# Nanobody replacements against Protein yippee-like

The target was Protein yippee-like, from Mesangiospermae.

Target sequence: MGRLFVITLEGSFYSCKYCKTHLALSKNTVSKTFHCRHGKAYLFDKVVNVTVGEKEERLMITGLHTVVDIFCVGCGSLVGWKYEAAHEESQKYKEGKFILERFKVLGPNGSNYMSSQEPQVGGSDADDA

Starting nanobody, numbered sequentially along the chain: QVQLVESGGGSVQAGGSLRLSCAASGRTSSISLVAWFRQAPGKERENVAVIDWRVERAYYAESVKGRFTISRDNAKNTVYLQMNSLKPEDTAVYYCAAEVLVRRGNGNPPRKVYWGQGTQVTVSS

All structures and binding changes here were computed, and none was checked by measurement.

## R to K at position 104

The first candidate changed R to K at position 104, a CDR3 residue with no consistent target contact. Predicted affinity stayed about level, and the starting design remained the incumbent. The lysine found no lasting partner either, so exchanging one positive side chain for another probably mattered little here.

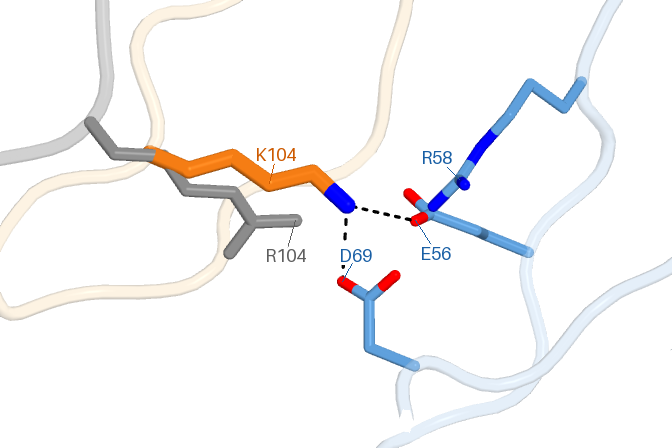
R to K at position 104 near target E56, R58 and D69, with the old side chain gray, the new one orange and target residues blue. Throughout, dashed lines are the polar contacts of just the one model drawn; only those that persist from model to model count as bonds in the text.

## R to K at position 57, V to A at position 113

In CDR2, R57 formed a salt bridge with target D128, while V113 in CDR3 only grazed target E57 and L59. Replacing them with lysine and alanine made a far poorer predicted binder, which was dropped. No reliable pose emerged. Lysine keeps the charge but lacks arginine's reach and hydrogen-bonding geometry, although the loss could also have come from shrinking the valine.

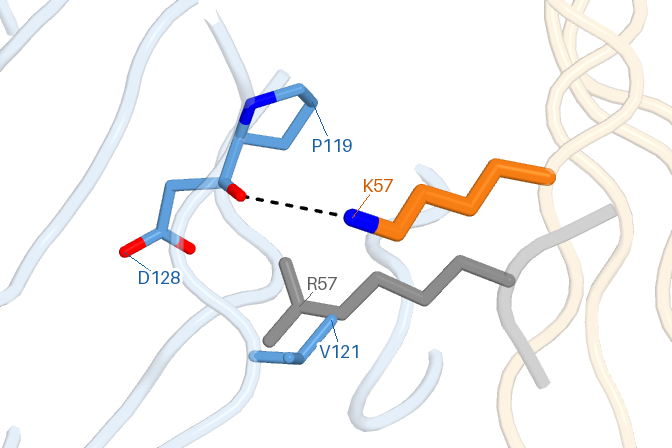
R to K at position 57, with target P119, V121 and D128.

## E to Q at position 99

E99 in CDR3 lay against target L59 and hydrogen-bonded to its backbone. With glutamine there, predicted affinity rose, and this candidate became the incumbent.

Q99 kept both interactions. Elsewhere, binder Y59 gained a hydrogen bond to target Q91, and binder R111 no longer sat near the like-charged target R37. A neutral amide plausibly suits this spot because it can bond to the backbone without bringing a charge against a leucine.

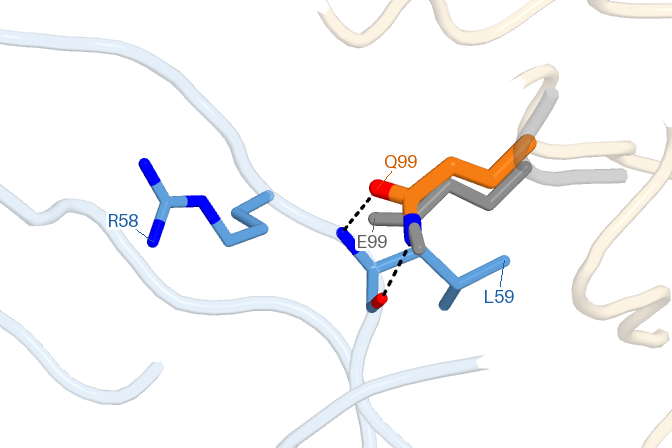
E to Q at position 99, beside target R58 and L59.

## V to F at position 50, R to L at position 57

Both replacements were in CDR2. In the incumbent, V50 rested on target I61, and R57 now only skimmed target I61, A126 and D127. The pair was predicted to diminish binding severely and was discarded. The complex could not be modelled with confidence. Phenylalanine may have crowded I61, but its effect could not be separated from that of losing the arginine.

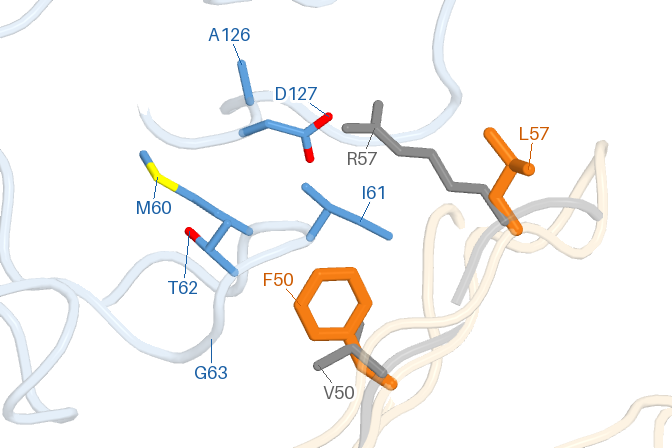
V to F at position 50 and R to L at position 57, laid onto the earlier pose, with target M60 to G63, A126 and D127.

## V to W at position 50

Next, tryptophan alone replaced the valine that met target I61. Predicted affinity fell, so the incumbent stayed.

W50 reached target L59, M60, I61 and V121, but the pose moved. Binder F37 traded target L64 for G63, and binder E44 picked up target E89 and S90. Meanwhile, binder L33 lost target M60 and binder A35 lost target L59. The large ring apparently made its contacts at the expense of its neighbors' fit.

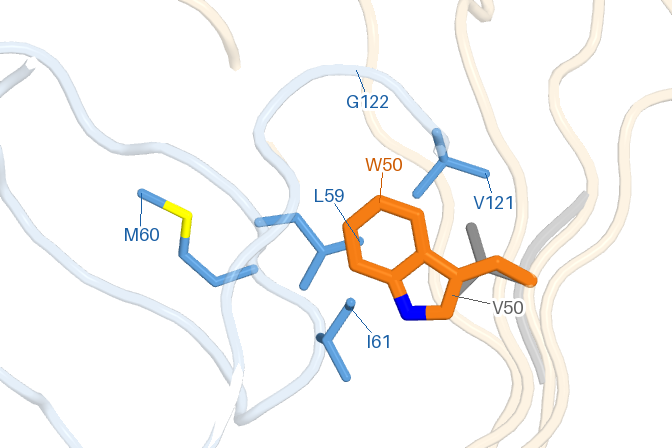
V to W at position 50, with the old binder laid onto the new pose, near target L59, M60, I61, V121 and G122.

## N to E at position 108

N108 in CDR3 hydrogen-bonded to target D69 and leaned on target L78. The glutamate candidate was neither a better nor a poorer predicted binder, and it was not kept. E108 held no regular contact, the pose shifted, and binder D52 gained a hydrogen bond to target S124. Either that bond compensated or the asparagine had contributed little.

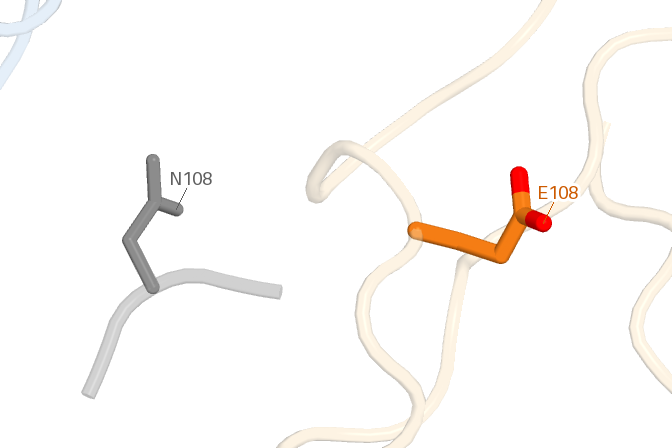
N to E at position 108, with the old binder laid onto the new pose and no target residue close enough to draw.

## L to E at position 33, R to L at position 57

L33 in CDR1 nestled against target L59, M60, I61 and G123, whereas R57 only brushed target I61, A126 and D127. Glutamate and leucine in their places sent predicted affinity sharply down, and the incumbent stood. There was no trustworthy pose to inspect. A carboxylate would be expected to sit badly on that hydrophobic patch, though the replacement at 57 may have shared the blame.

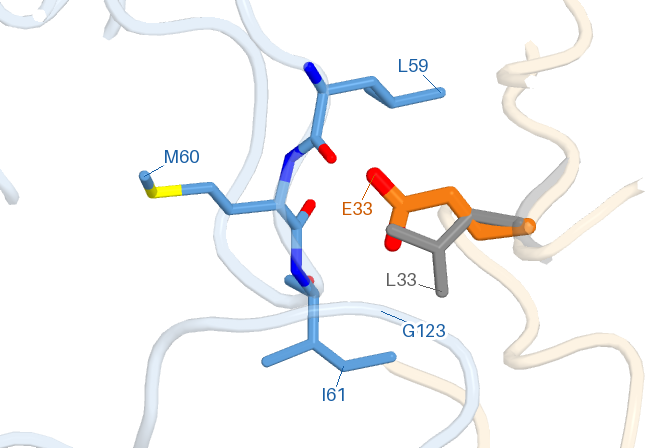
L to E at position 33, laid onto the earlier pose, with target L59, M60, I61 and G123.

## N to S at position 108

This candidate put serine in place of the asparagine that touched target D69 and L78. Predicted binding was essentially unchanged, as was the incumbent. S108 made no persistent contact, and nothing appeared elsewhere to compensate, which suggested that the asparagine's contacts were dispensable.

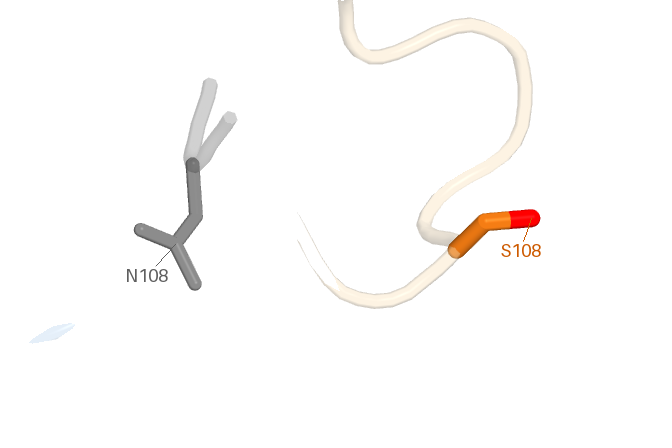
N to S at position 108, with the old binder laid onto the new pose and no target residue within drawing range.

## S to K at position 32, L to I at position 33

In CDR1, S32 sat against target G122, and L33 covered target L59 to I61 and G123. Lysine and isoleucine together gave a poorer predicted binder, which was set aside.

K32 hardly reached target D128, while I33 kept L59 to I61 but lost G123. The pose shifted, and binder Y59 lost its hydrogen bond to target Q91. Either the longer lysine or isoleucine's branching near the backbone could have disturbed the fit.

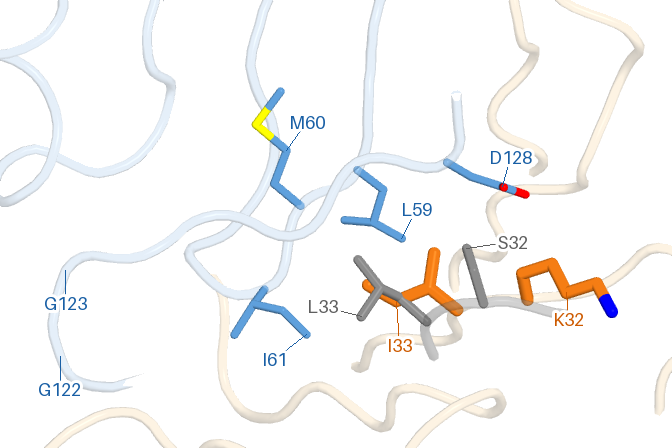
S to K at position 32 and L to I at position 33, with target L59 to I61, G122, G123 and D128.

## Y to H at position 59

The binder's Y59, in CDR2, lay on target I61 and T62 and hydrogen-bonded to target S90 and Q91. Histidine was predicted to boost binding and was carried forward with Q99.

H59 stayed on I61 and T62 but gave up the hydrogen bonds, so the contacts did not explain the gain. The smaller ring may simply have fitted more comfortably.

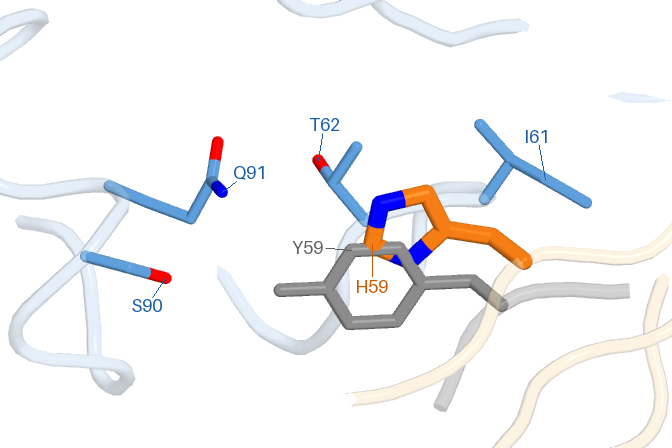
Y to H at position 59, with target I61, T62, S90 and Q91.

## R to H at position 54, V to L at position 102

R54 in CDR2 touched target G122 and sat close to the positive target R37. V102 in CDR3 had no stable contact. With histidine and leucine installed, predicted affinity rose, and both entered the incumbent.

H54 hydrogen-bonded to target D125, while L102 still made no regular contact. Binder L33 picked up packing against target I61, as did binder P109 against target R37. Trading charge repulsion for a hydrogen bond was a plausible cause, but neither replacement was tested alone.

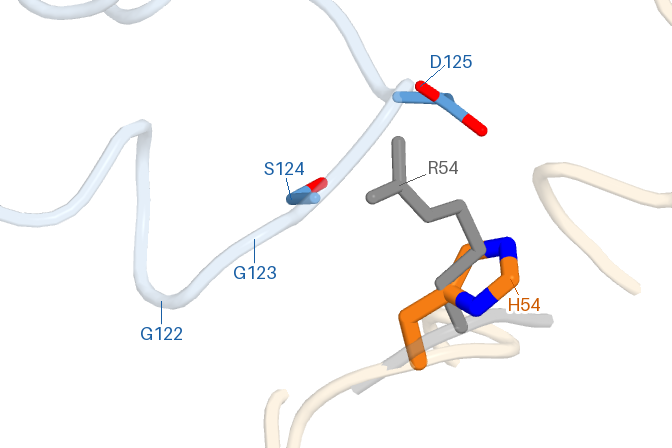
R to H at position 54, with target G122, G123, S124 and D125.

## Q to I at position 99

Isoleucine replaced the glutamine that lay against target L59 and bonded to its backbone. The result was a much poorer predicted binder, and Q99 stayed.

I99 still touched L59, but its side chain could not hydrogen-bond. Binder F37 lost target L64, and binder N47 lost target G63 and E88, although binder H59 gained a bond to the backbone of target T62. The polar link at 99 probably helped hold the wider interface in register.

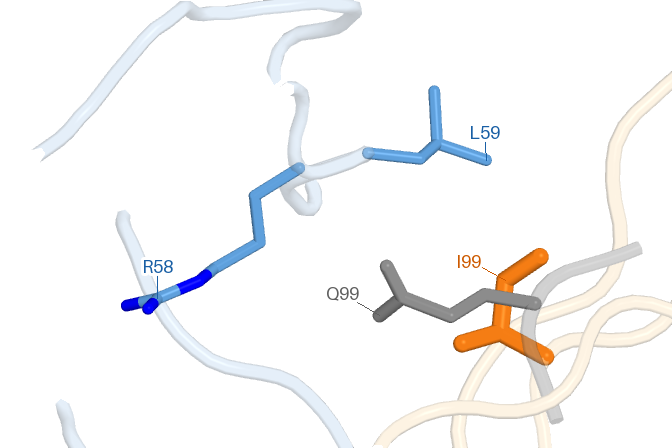
Q to I at position 99, beside target R58 and L59.

## V to Y at position 50

Here tyrosine took the place of V50, which rested on target I61. Predicted affinity fell steeply, and the candidate was rejected. No dependable pose was found. Taken with the phenylalanine and tryptophan candidates, this suggested too little room for an aromatic ring.

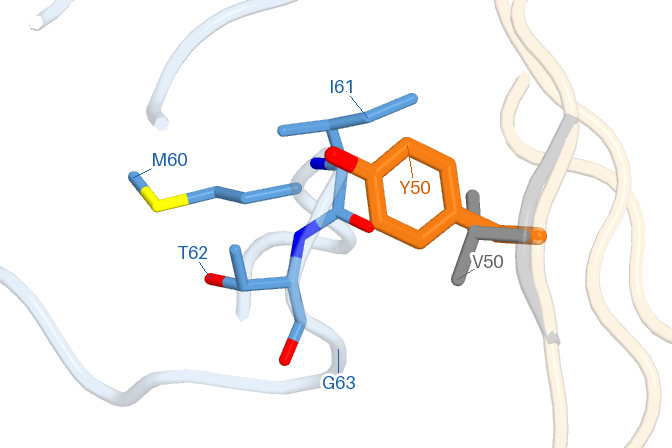
V to Y at position 50, laid onto the earlier pose, with target M60, I61, T62 and G63.

## L to R at position 33, Q to V at position 99

L33 now contacted target L59, M60, I61 and A126, and Q99 held the backbone of target L59. Arginine and valine at these positions were predicted to diminish binding greatly, leaving the incumbent in place.

The pose moved. R33 lay along L59 to I61 and made its own bond to the L59 backbone, while V99 kept only the packing. The bond from 33 seemingly could not stand in for the one from 99, or the charge was unwelcome on the hydrophobic patch.

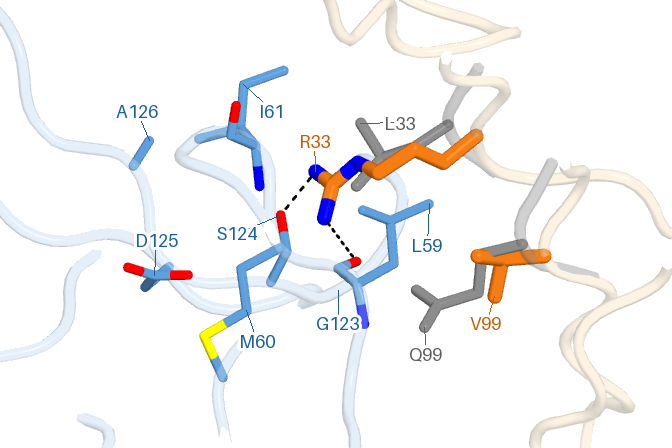
L to R at position 33 and Q to V at position 99, with target L59 to I61 and G123 to A126.

## D to E at position 52, R to Y at position 57

In CDR2, D52 hydrogen-bonded to target S124, and R57 now rested against target V121. Predicted affinity fell with glutamate and tyrosine, and neither was kept.

E52 lost the bond and only grazed target I61 and A126. Y57 settled on target I61, while binder L33 lost that contact. Glutamate may have been too long for the serine, or tyrosine may have displaced the leucine.

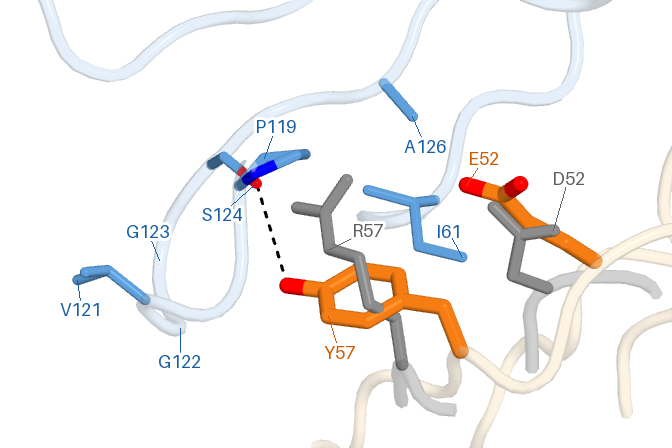
D to E at position 52 and R to Y at position 57, with target I61, P119, V121 to S124 and A126.

## S to R at position 32, A to M at position 35

These small CDR1 residues both met the target, S32 at D125 and A35 at L59. Enlarging them to arginine and methionine produced a far poorer predicted binder, which was not retained. Its pose was too uncertain to read. Crowding was a reasonable guess, particularly where the alanine sat against L59, but either replacement could have been responsible.

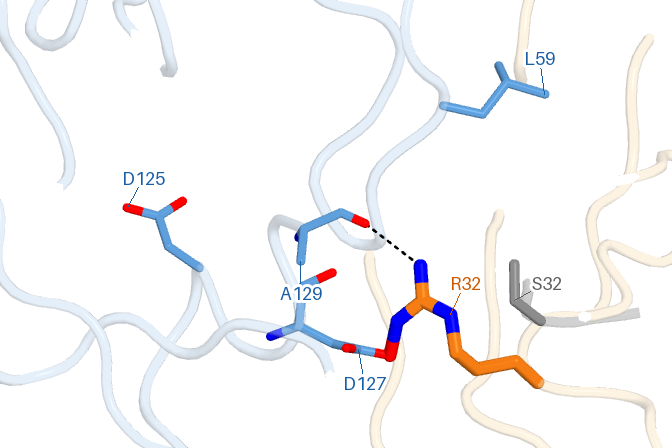
S to R at position 32, with target L59, D125, D127 and A129.

## H to Y at position 59

This candidate restored tyrosine where H59 lay on target I61 and T62. The reversal was predicted to diminish binding, so histidine remained. Y59 touched the same residues without regaining its earlier hydrogen bonds, and binder N47 lost target G63. This agreed with the earlier comparison and again hinted that the smaller ring fitted better.

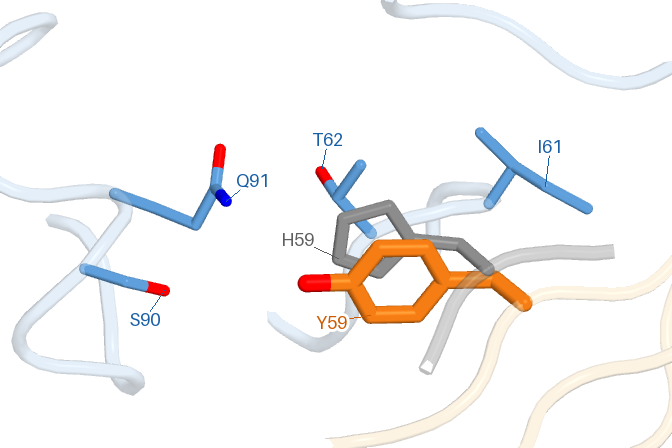
H to Y at position 59, with target I61, T62, S90 and Q91.

## N to T at position 108

Threonine replaced N108, which still bonded to target D69 and touched target L78. Predicted affinity held roughly steady, and the incumbent was retained. T108 made only glancing contact with those residues. As with glutamate and serine, weakening this link appeared to cost little.

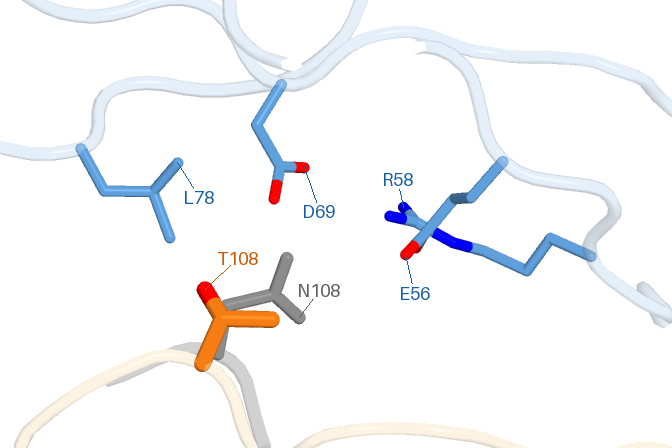
N to T at position 108, with target E56, R58, D69 and L78.

## The final design

The best design carried E to Q at position 99, Y to H at position 59, R to H at position 54 and V to L at position 102. It was a far better predicted binder than the start, with a confidently modelled interface.

Final sequence: QVQLVESGGGSVQAGGSLRLSCAASGRTSSISLVAWFRQAPGKERENVAVIDWHVERAHYAESVKGRFTISRDNAKNTVYLQMNSLKPEDTAVYYCAAQVLLRRGNGNPPRKVYWGQGTQVTVSS

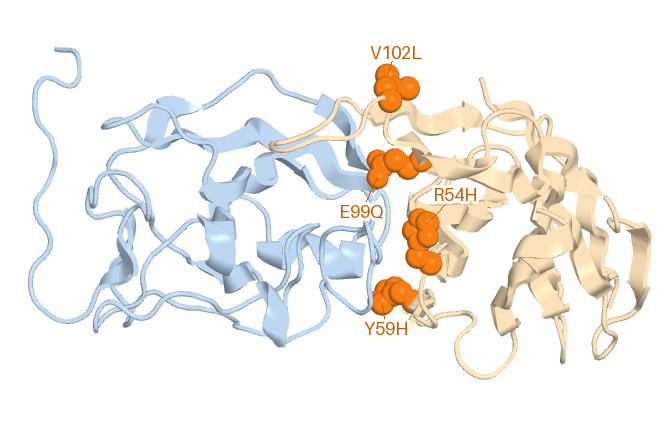
The whole final complex, with the target pale blue, the binder pale orange and side chains that differ from the start as orange spheres.

## What this target wants from a binder

The predictions favored a close fit around the target's L59 to L64 stretch, supplied by binder L33, A35, F37, V50, H59, Q99 and W115. The clearest preferences were compact valine at 50, histidine over tyrosine at 59, and a neutral hydrogen-bonding side chain at 99 for the backbone of target L59. Leucine at 33 and alanine at 35 looked worth keeping, although they were only changed in pairs with other positions.

Toward the target's acidic tail, the favored design used polar partners: binder D52 for target S124, H54 for D125 and R111 for D127. It also retained R57, since every candidate replacing it, always alongside another change, was a poorer predicted binder. Binder positions 104 and 108 tolerated the replacements tried.

The predictions argued against aromatic rings at 50 and branched hydrophobic residues at 99. More tentatively, they disfavored charge at 33 and long side chains at 32 and 35.